The target is a glucose-6-phosphate dehydrogenase NAD-binding domain-containing protein from Oscillatoriales.

Target sequence: MAKTLILHGSSGDLSQRQILPALLILHKTGQLNSMKIIALAMEPWDTDTFASKMWEAMLAKNSVPKGYTESDWLDFVQEKVLYMNLNLEVSDEKQVA

Starting nanobody binder, numbered sequentially along the chain: QVQLQESGGGLVQAGGSLRLSCAASGTTISSYLLGWYRQAPGKEREFVATINSNGRTAYADSVKGRFTISRDNAKNTVYLQMNSLKPEDTAVYYCAVEKPVNGIVIVSDSYWGQGTQVTVSS

Predicted structure:
């Protein structure tokens, strides 16, 4: 069975500073193998938007791994990452109850 | 020892509906991420839906608008309402109880049920 990793808070600071940079390195060094990543967060983005926003964030935080390029990042996201927006599933009635 | 028991599967015609249930014992699910996964013959197990402890949900694109995940913490149970079923929804459906570590869940390390067969005929 292929492994799936779910990353909660995928758009947040820990993800930007530590988790996404580490996953990029593991991908480029062949250590993710068949693993796929589901990235969850609150922003109403698609995966392409997630990729561009996180690249900008990693640059701003100086967390891009040395020697890695935007092309490396985009290849990683395209191959391994599916972003999903977390929505409140219940109807608006929960707000009033 | 955490145990999960799925039920509610069966044979249904395309366009029909089923409601799957997954009852948990050995742990309280209220603080956990819960999920449904499915595996068709000869295919890898794939993500279907998840619901977090705050009631927020995410769905695979192939089921959005047709499936609804919900939880009842008092009954220690998670549900999957499946509407407008298609033959491609045919699979064994598994529920999972997941505990993130630093925001990360390795799905293969989750607690799993035995699965319930859903067969959608044309």
């Amino acid at each position: 069975m292929a492994k799936t990793l779910i990353l909660h808070g995928s758009s947040g600071d820990l993800s930007q500073r530590q988790i996404l940079p580490a996953l990029l390195i593991l991908h480029k060094t062949g250590q993710l193998n068949s693993m796929k990543i589901i990235a969850l967060a609150m922003e109403p983005w698609d995966t392409d938007t997630f990729a561009s926003k996180m690249w900008e964030a990693m640059l701003a935080k100086n967390s891009v791994p040395k020697g890695y390029t935007e092309s490396d990042w985009l290849d990683f996201v395209q191959e391994k990452v599916l972003y999903m927006n977390l929505n409140l599933e219940v109807s608006d009635e929960k707000q009033v109850a | 020892q955490v145990q999960l028991q799925e039920s509610g599967g069966g044979l249904v015609q395309a366009g029909g509906s089923l409601r799957l249930s997954c009852a948990a014992s050995g742990t309280t699910i209220s603080s956990y991420l819960l999920g449904w996964y499915r595996q068709a013959p000869g295919k890898e197990r794939e993500f279907v839906a998840t619901i977090n402890s705050n009631g927020r949900t995410a769905y695979a694109d192939s089921v959005k608008g047709r499936f609804t995940i919900s939880r009842d913490n008092a009954k220690n149970t998670v549900y999957l309402q499946m509407n407008s079923l298609k033959p491609e929804d045919t699979a064994v459906y598994y529920c999972a109880v997941e505990k993130p570590v630093n925001g990360i869940v390795i799905v293969s390390d989750s607690y799993w049920g035995q699965g319930t067969q859903v067969t959608v005929s044309s």

All structures and binding effects here are predicted by computation, and none was measured in an experiment.

In the binder's CDR3 loop, I104 rests against L5 and I19 of the target. What does the mutation I104→M do to binding?

Prediction: This candidate is predicted to bind more weakly than the starting design, which remains the parent sequence, the one that mutations are made from and compared with. The mutant cannot be placed reliably on the target, so its contacts are unknown. Branched isoleucine may fit this hydrophobic patch better than the more flexible methionine.

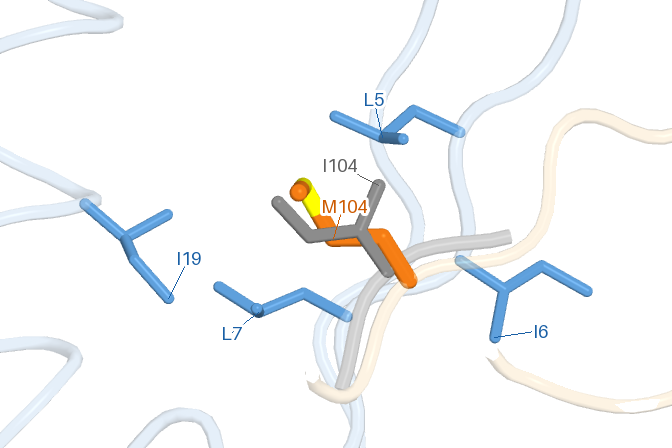
I104→M, with the old side chain in gray, the new one in orange, and target residues L5, I6, L7 and I19 in blue. These views use one predicted model apiece and draw its polar contacts as dashes; the text goes by what most predictions agree on, which may be fewer bonds.

Binder E98, also in CDR3, only grazes target I6. How does a candidate with the hydrophobic substitution E98→V fare?

Prediction: It is predicted to bind more weakly, and the parent sequence keeps E98. No dependable bound arrangement emerges. The faint contact with I6 does not explain the loss, though the glutamate's polarity or reach may matter here.

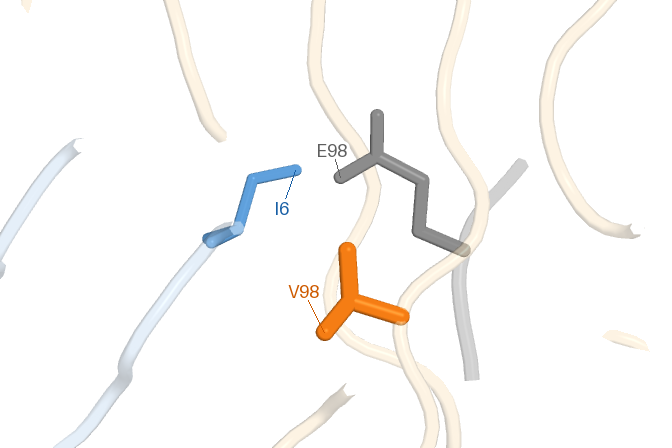
E98→V beside target I6.

L33, in the binder's CDR1, makes no consistent contact with the target. What follows from L33→F?

Prediction: With phenylalanine, the nanobody is predicted to bind more tightly, and this candidate becomes the parent sequence. F33 lies against H8, on a strand of the target. Its ring probably supplies a packing surface for the histidine that leucine did not.

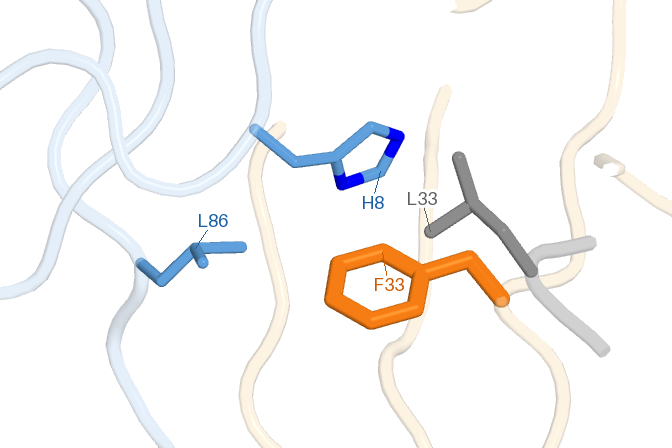
L33→F with target H8 and L86.

Target H8 is also in contact with P100 of the binder's CDR3. Does P100→M change binding?

Prediction: The candidate is predicted to bind more tightly, so M100 joins F33 in the parent sequence. Methionine meets the same histidine and adds no new partner. A longer, flexible side chain may settle against H8 more easily, or the loop may benefit from losing proline's backbone constraint.

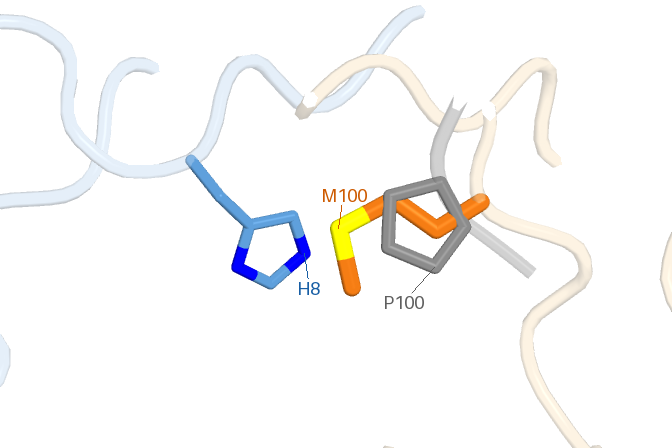
P100→M next to target H8.

The backbone of V105, in the binder's CDR3, forms a hydrogen bond with the backbone of target I6. What is the effect of V105→M?

Prediction: This mutant is predicted to bind far more weakly and is set aside. Its position on the target is uncertain. One possibility is that valine, which branches at its β-carbon and favors extended backbones, supports pairing with the target strand in a way that the longer methionine cannot.

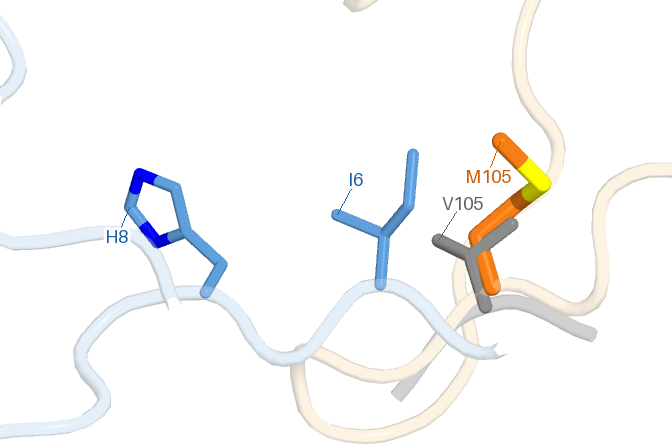
V105→M with target I6 and H8.

In CDR2, binder R56 leans on the target loop residues M42, L86 and L88. What happens when R56→G removes its side chain?

Prediction: Binding is predicted to stay about the same, and the parent sequence retains arginine. Glycine only brushes target L86, N87 and L88. The arginine's packing may therefore bring little net benefit, or glycine's backbone freedom may make up for its loss.

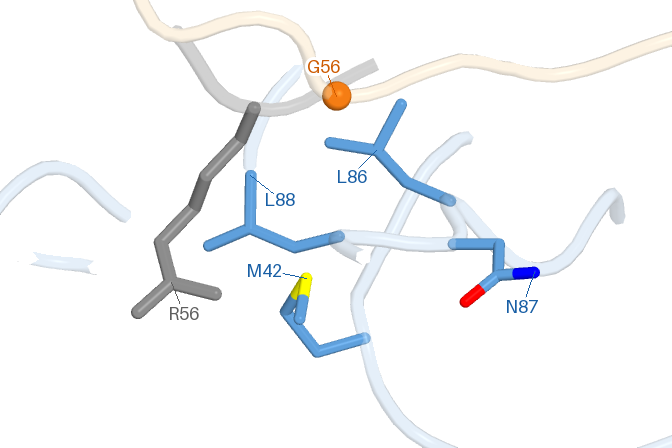
R56→G among target M42, L86, N87 and L88.

Binder M100 sits against target H8. How does M100→Q, which brings in a polar side chain of similar length, compare?

Prediction: The two are predicted to bind about equally well, so M100 stays. Glutamine keeps the contact with H8. This suggests that the earlier gain owes more to a flexible side chain, or to the removal of proline, than to methionine's hydrophobicity.

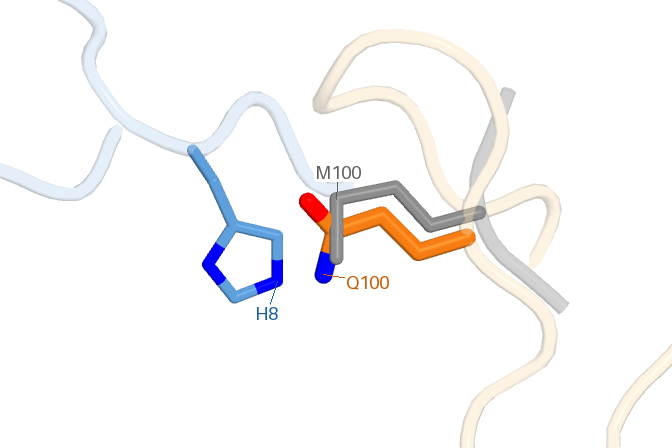
M100→Q beside target H8.

R56→Q puts a neutral amide where the binder's arginine meets target M42, L86 and L88. How does this candidate do?

Prediction: It is predicted to bind more weakly than the parent sequence and is dropped. Q56 still reaches M42 and L86 but loses L88. Reduced packing alone cannot account for the result, since glycine gives up more at no apparent cost.

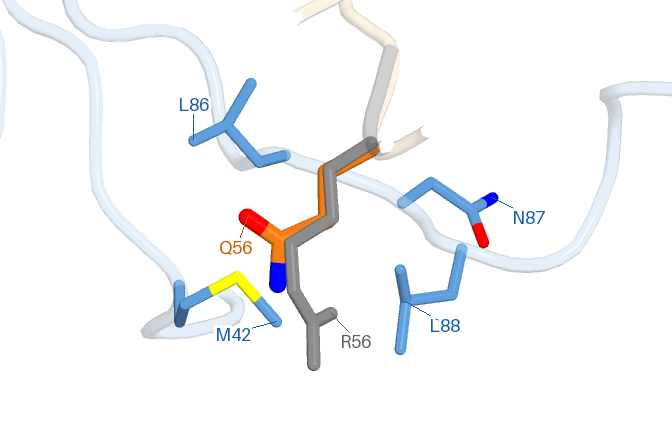
R56→Q with target M42, L86, N87 and L88.

Binder V105 pairs with target I6 through a main-chain hydrogen bond. What comes of V105→T, which exchanges one methyl group for a hydroxyl?

Prediction: The threonine candidate is predicted to bind far more tightly and becomes the parent sequence, now carrying L33→F + P100→M + V105→T. T105 makes the same backbone bond to I6, so the contacts do not explain the size of the gain. Threonine preserves valine's small, β-branched shape, and its added polarity may better suit the surroundings near target H8.

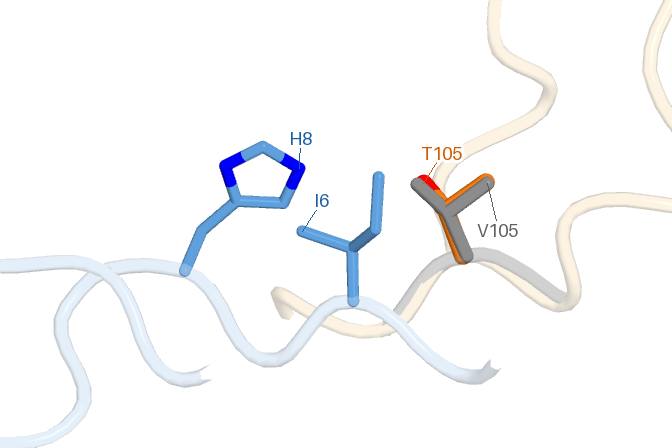
V105→T with target I6 and H8.

N54 lies in the binder's CDR2 and has no lasting contact with the target. Does N54→G make a difference?

Prediction: The candidate is predicted to bind about as tightly as the parent sequence, which keeps N54. Glycine does not engage the target either, so this side chain probably contributes little to the interface.

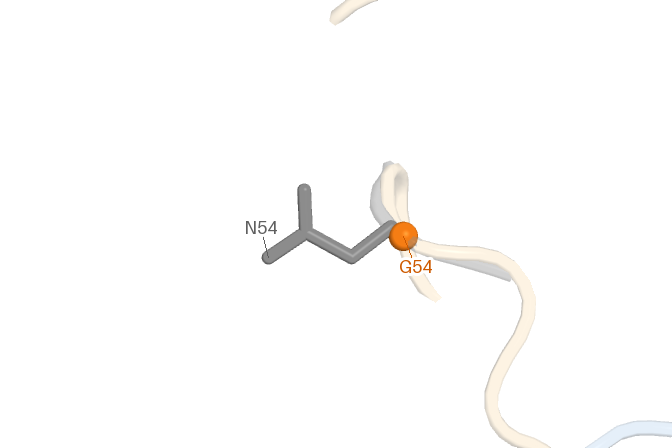
N54→G, with no target residue near enough to be shown.

The ring of binder F33 rests on target H8. What happens with F33→I, a hydrophobic replacement that has no ring?

Prediction: Little changes in predicted binding, and F33 is retained. Isoleucine also lies against H8, while binder S108 picks up a contact with target M1. An aromatic ring appears to be dispensable when another side chain can nestle against the histidine.

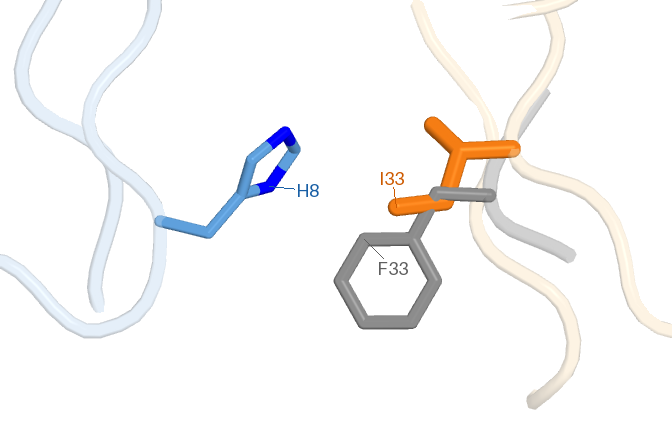
F33→I next to target H8.

Binder I51, in CDR2, makes only glancing contact with target E89. How does the nanobody respond to I51→D?

Prediction: It is predicted to bind more weakly, so isoleucine stays. D51 forms a hydrogen bond with target S91, but binder A58 loses its contact with target M84. Replacing a hydrophobic residue with a charged one may unsettle CDR2, and the nearby negative charge of E89 could add repulsion that the new bond does not repay.

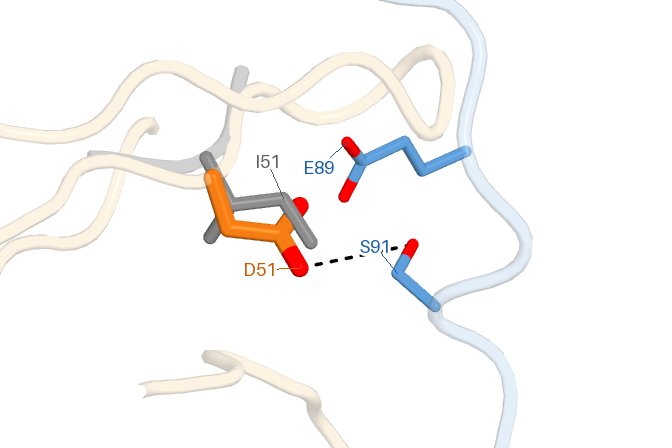
I51→D with target E89 and S91.

F33→D places a small, acidic side chain where the binder's phenylalanine meets target H8. What is the result?

Prediction: This candidate is predicted to bind about as well as the parent sequence, which is left unchanged. Aspartate both packs against H8 and forms a hydrogen bond with it. Histidine can partner polar as well as nonpolar groups, so the bond may compensate for the smaller surface.

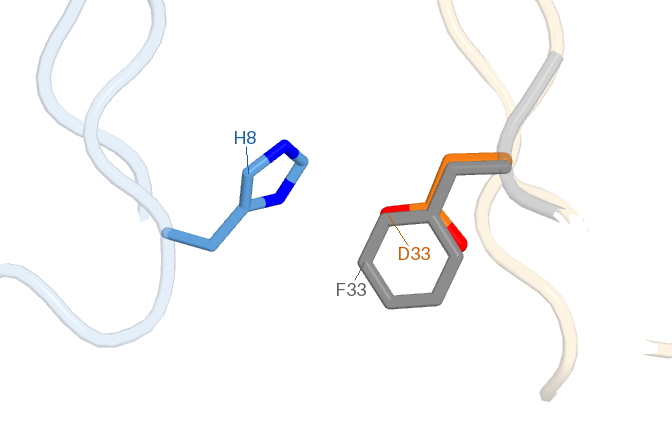
F33→D beside target H8.

And what if F33→W enlarges the binder's ring at this contact with target H8?

Prediction: With tryptophan, the nanobody is predicted to bind more weakly, and the mutation is not kept. W33 touches target L40 and L86 as well as H8, and binder T105 gains a hydrogen bond to H8. These additions do not explain a loss. The bulky ring may crowd the site or fit only with some strain.

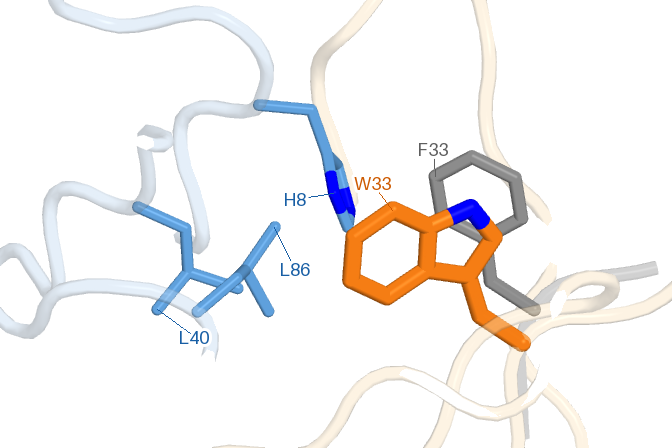
F33→W with target H8, L40 and L86.

In the current parent sequence, binder R56 lies along target M42, N87 and L88. What does R56→W do?

Prediction: The candidate is predicted to bind with much the same strength, so R56 remains. Tryptophan covers those residues plus target L86, and binder T57 gains a hydrogen bond to the backbone of target N87. Neither a positive charge at this position nor broader coverage of the target loops seems decisive.

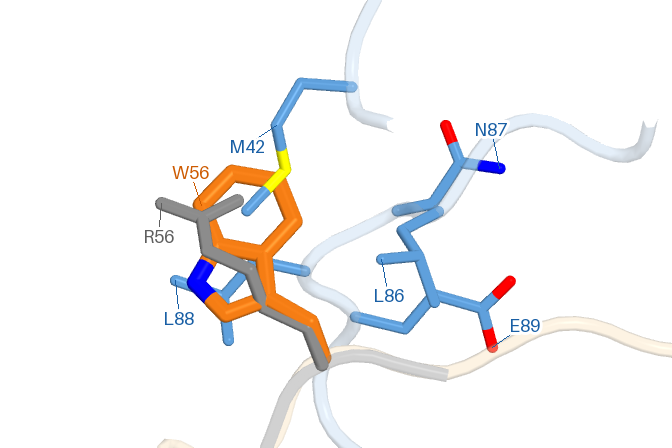
R56→W among target M42, L86, N87, L88 and E89.

Binder T105 is hydrogen-bonded to target I6, backbone to backbone. How does T105→R, with its long, charged side chain, affect binding?

Prediction: The arginine candidate is predicted to bind far more weakly, and the parent sequence keeps threonine. No trustworthy model of the complex results. Together with the methionine result, this suggests that long side chains disrupt the strand pairing, whereas small, β-branched ones support it.

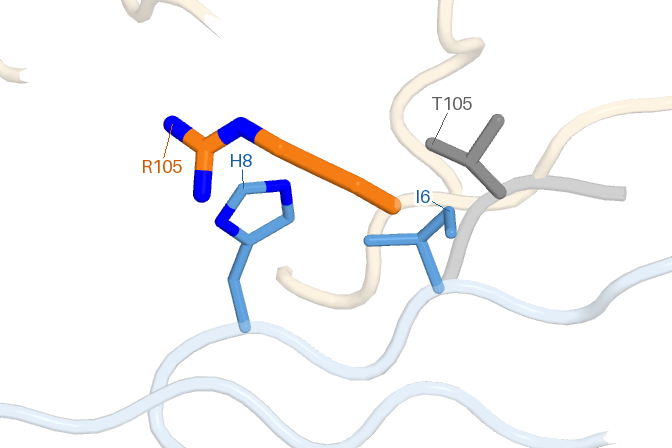
T105→R with target I6 and H8.

Binder F33 offers target H8 a flat, nonpolar face. What happens when F33→Q offers an amide instead?

Prediction: This candidate is predicted to bind more weakly and is not carried forward. Q33 forms a hydrogen bond with H8 but no longer packs against it. Binder T105 gains packing with target I6 and a hydrogen bond to H8, while binder E98 loses its own bond to H8. The rearranged bonds may be a poor trade for the lost packing and the glutamate interaction.

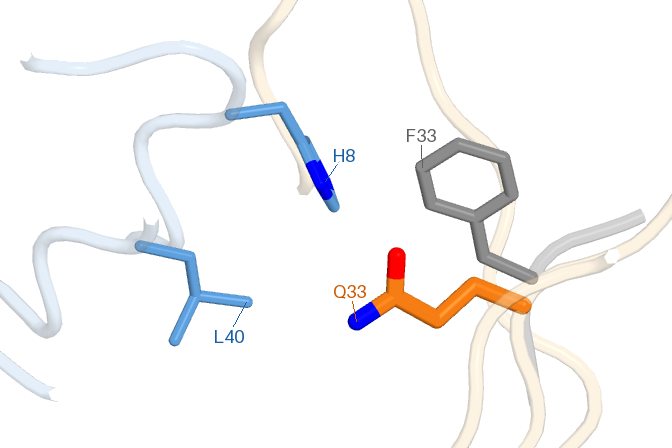
F33→Q with target H8 and L40.

In the parent sequence as it now stands, binder E98 forms a hydrogen bond with target H8. What is the effect of E98→I?

Prediction: The mutant is predicted to bind far more weakly, so E98 stays. How it would sit on the target is unresolved. Isoleucine's side chain cannot form the bond to H8, and the earlier loss with valine also points to a preference for a polar or charged group over a branched hydrophobic one.

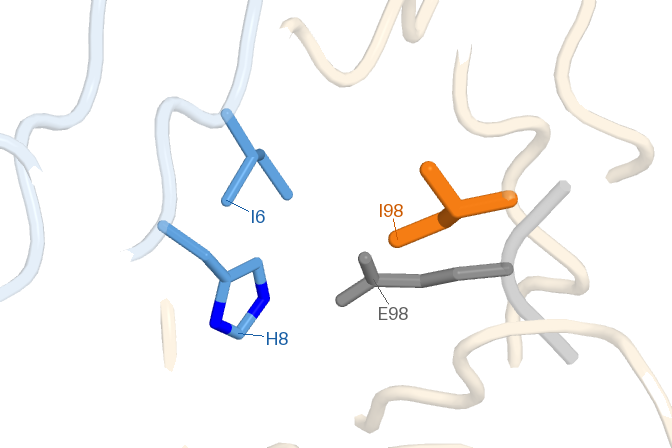
E98→I with target I6 and H8.

R56→T puts a short, polar residue where the binder's arginine contacts target M42, N87 and L88. How does it compare with the parent sequence?

Prediction: It is predicted to bind more weakly, and arginine is kept. T56 touches all of those residues and target L86 too. The contacts leave unexplained why threonine and glutamine lose ground here while glycine and tryptophan do not.

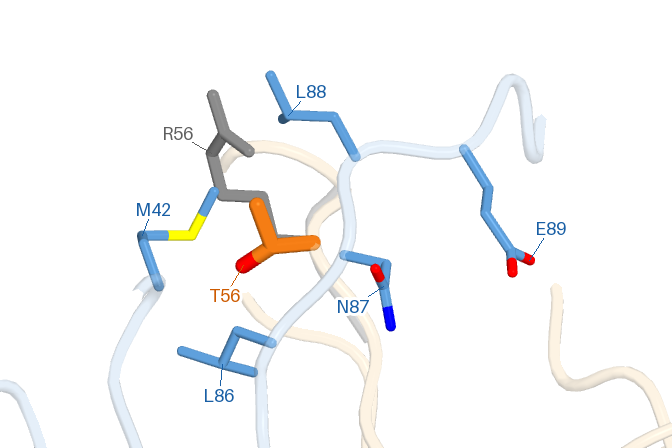
R56→T among target M42, L86, N87, L88 and E89.

The best design overall carries L33→F + P100→M + V105→T. It is predicted to bind far more tightly than the starting nanobody, and its interface is modelled with confidence.

Final sequence: QVQLQESGGGLVQAGGSLRLSCAASGTTISSYFLGWYRQAPGKEREFVATINSNGRTAYADSVKGRFTISRDNAKNTVYLQMNSLKPEDTAVYYCAVEKMVNGITIVSDSYWGQGTQVTVSS

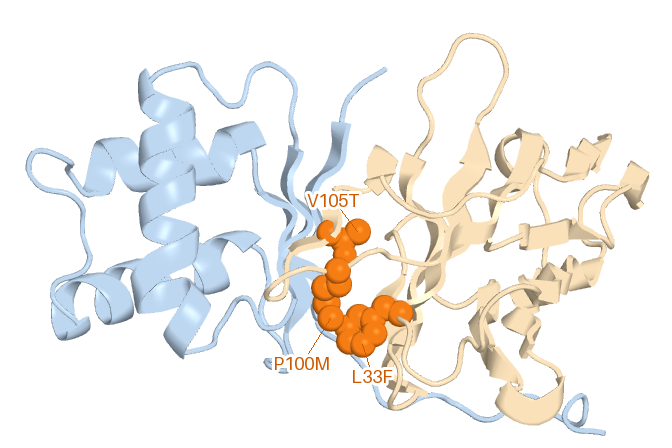
The whole final complex, with the target in pale blue, the binder in pale orange, and side chains that differ from the start as orange spheres.

Against this target, the predictions favor a binder whose CDR3 runs alongside the target strand from T4 to H8. Binder G103, T105 and V107 make backbone hydrogen bonds with target H8, I6 and T4, respectively. Branched hydrophobic side chains flank this pairing: binder I104 meets target L5 and I19, I106 meets L5, and V107 meets T4 and I6. Position 105 does best with small, polar, β-branched threonine. The predictions argue strongly against methionine or arginine there, and also against methionine at 104.

Around target H8, they favor packing combined with a polar partner. That means keeping binder E98 rather than valine or isoleucine, and using flexible methionine or glutamine at 100 rather than proline. Binder position 33 appears to need a side chain that lies against the histidine without excess bulk. Phenylalanine, isoleucine and aspartate serve about equally, while leucine, glutamine and tryptophan fare worse than phenylalanine.

Elsewhere, binder F47 covers target I38 and M84, binder A58 also meets M84, and binder T57 pairs with the backbone of target N87. Binder E44 engages target M1 and A2. These binder positions are untested, so their side-chain preferences remain open. In CDR2, the predictions favor isoleucine over aspartate at 51, tolerate glycine at 54, and accept arginine, glycine or tryptophan at 56 ahead of glutamine or threonine. They give no reason to add bulk simply to touch more of the target.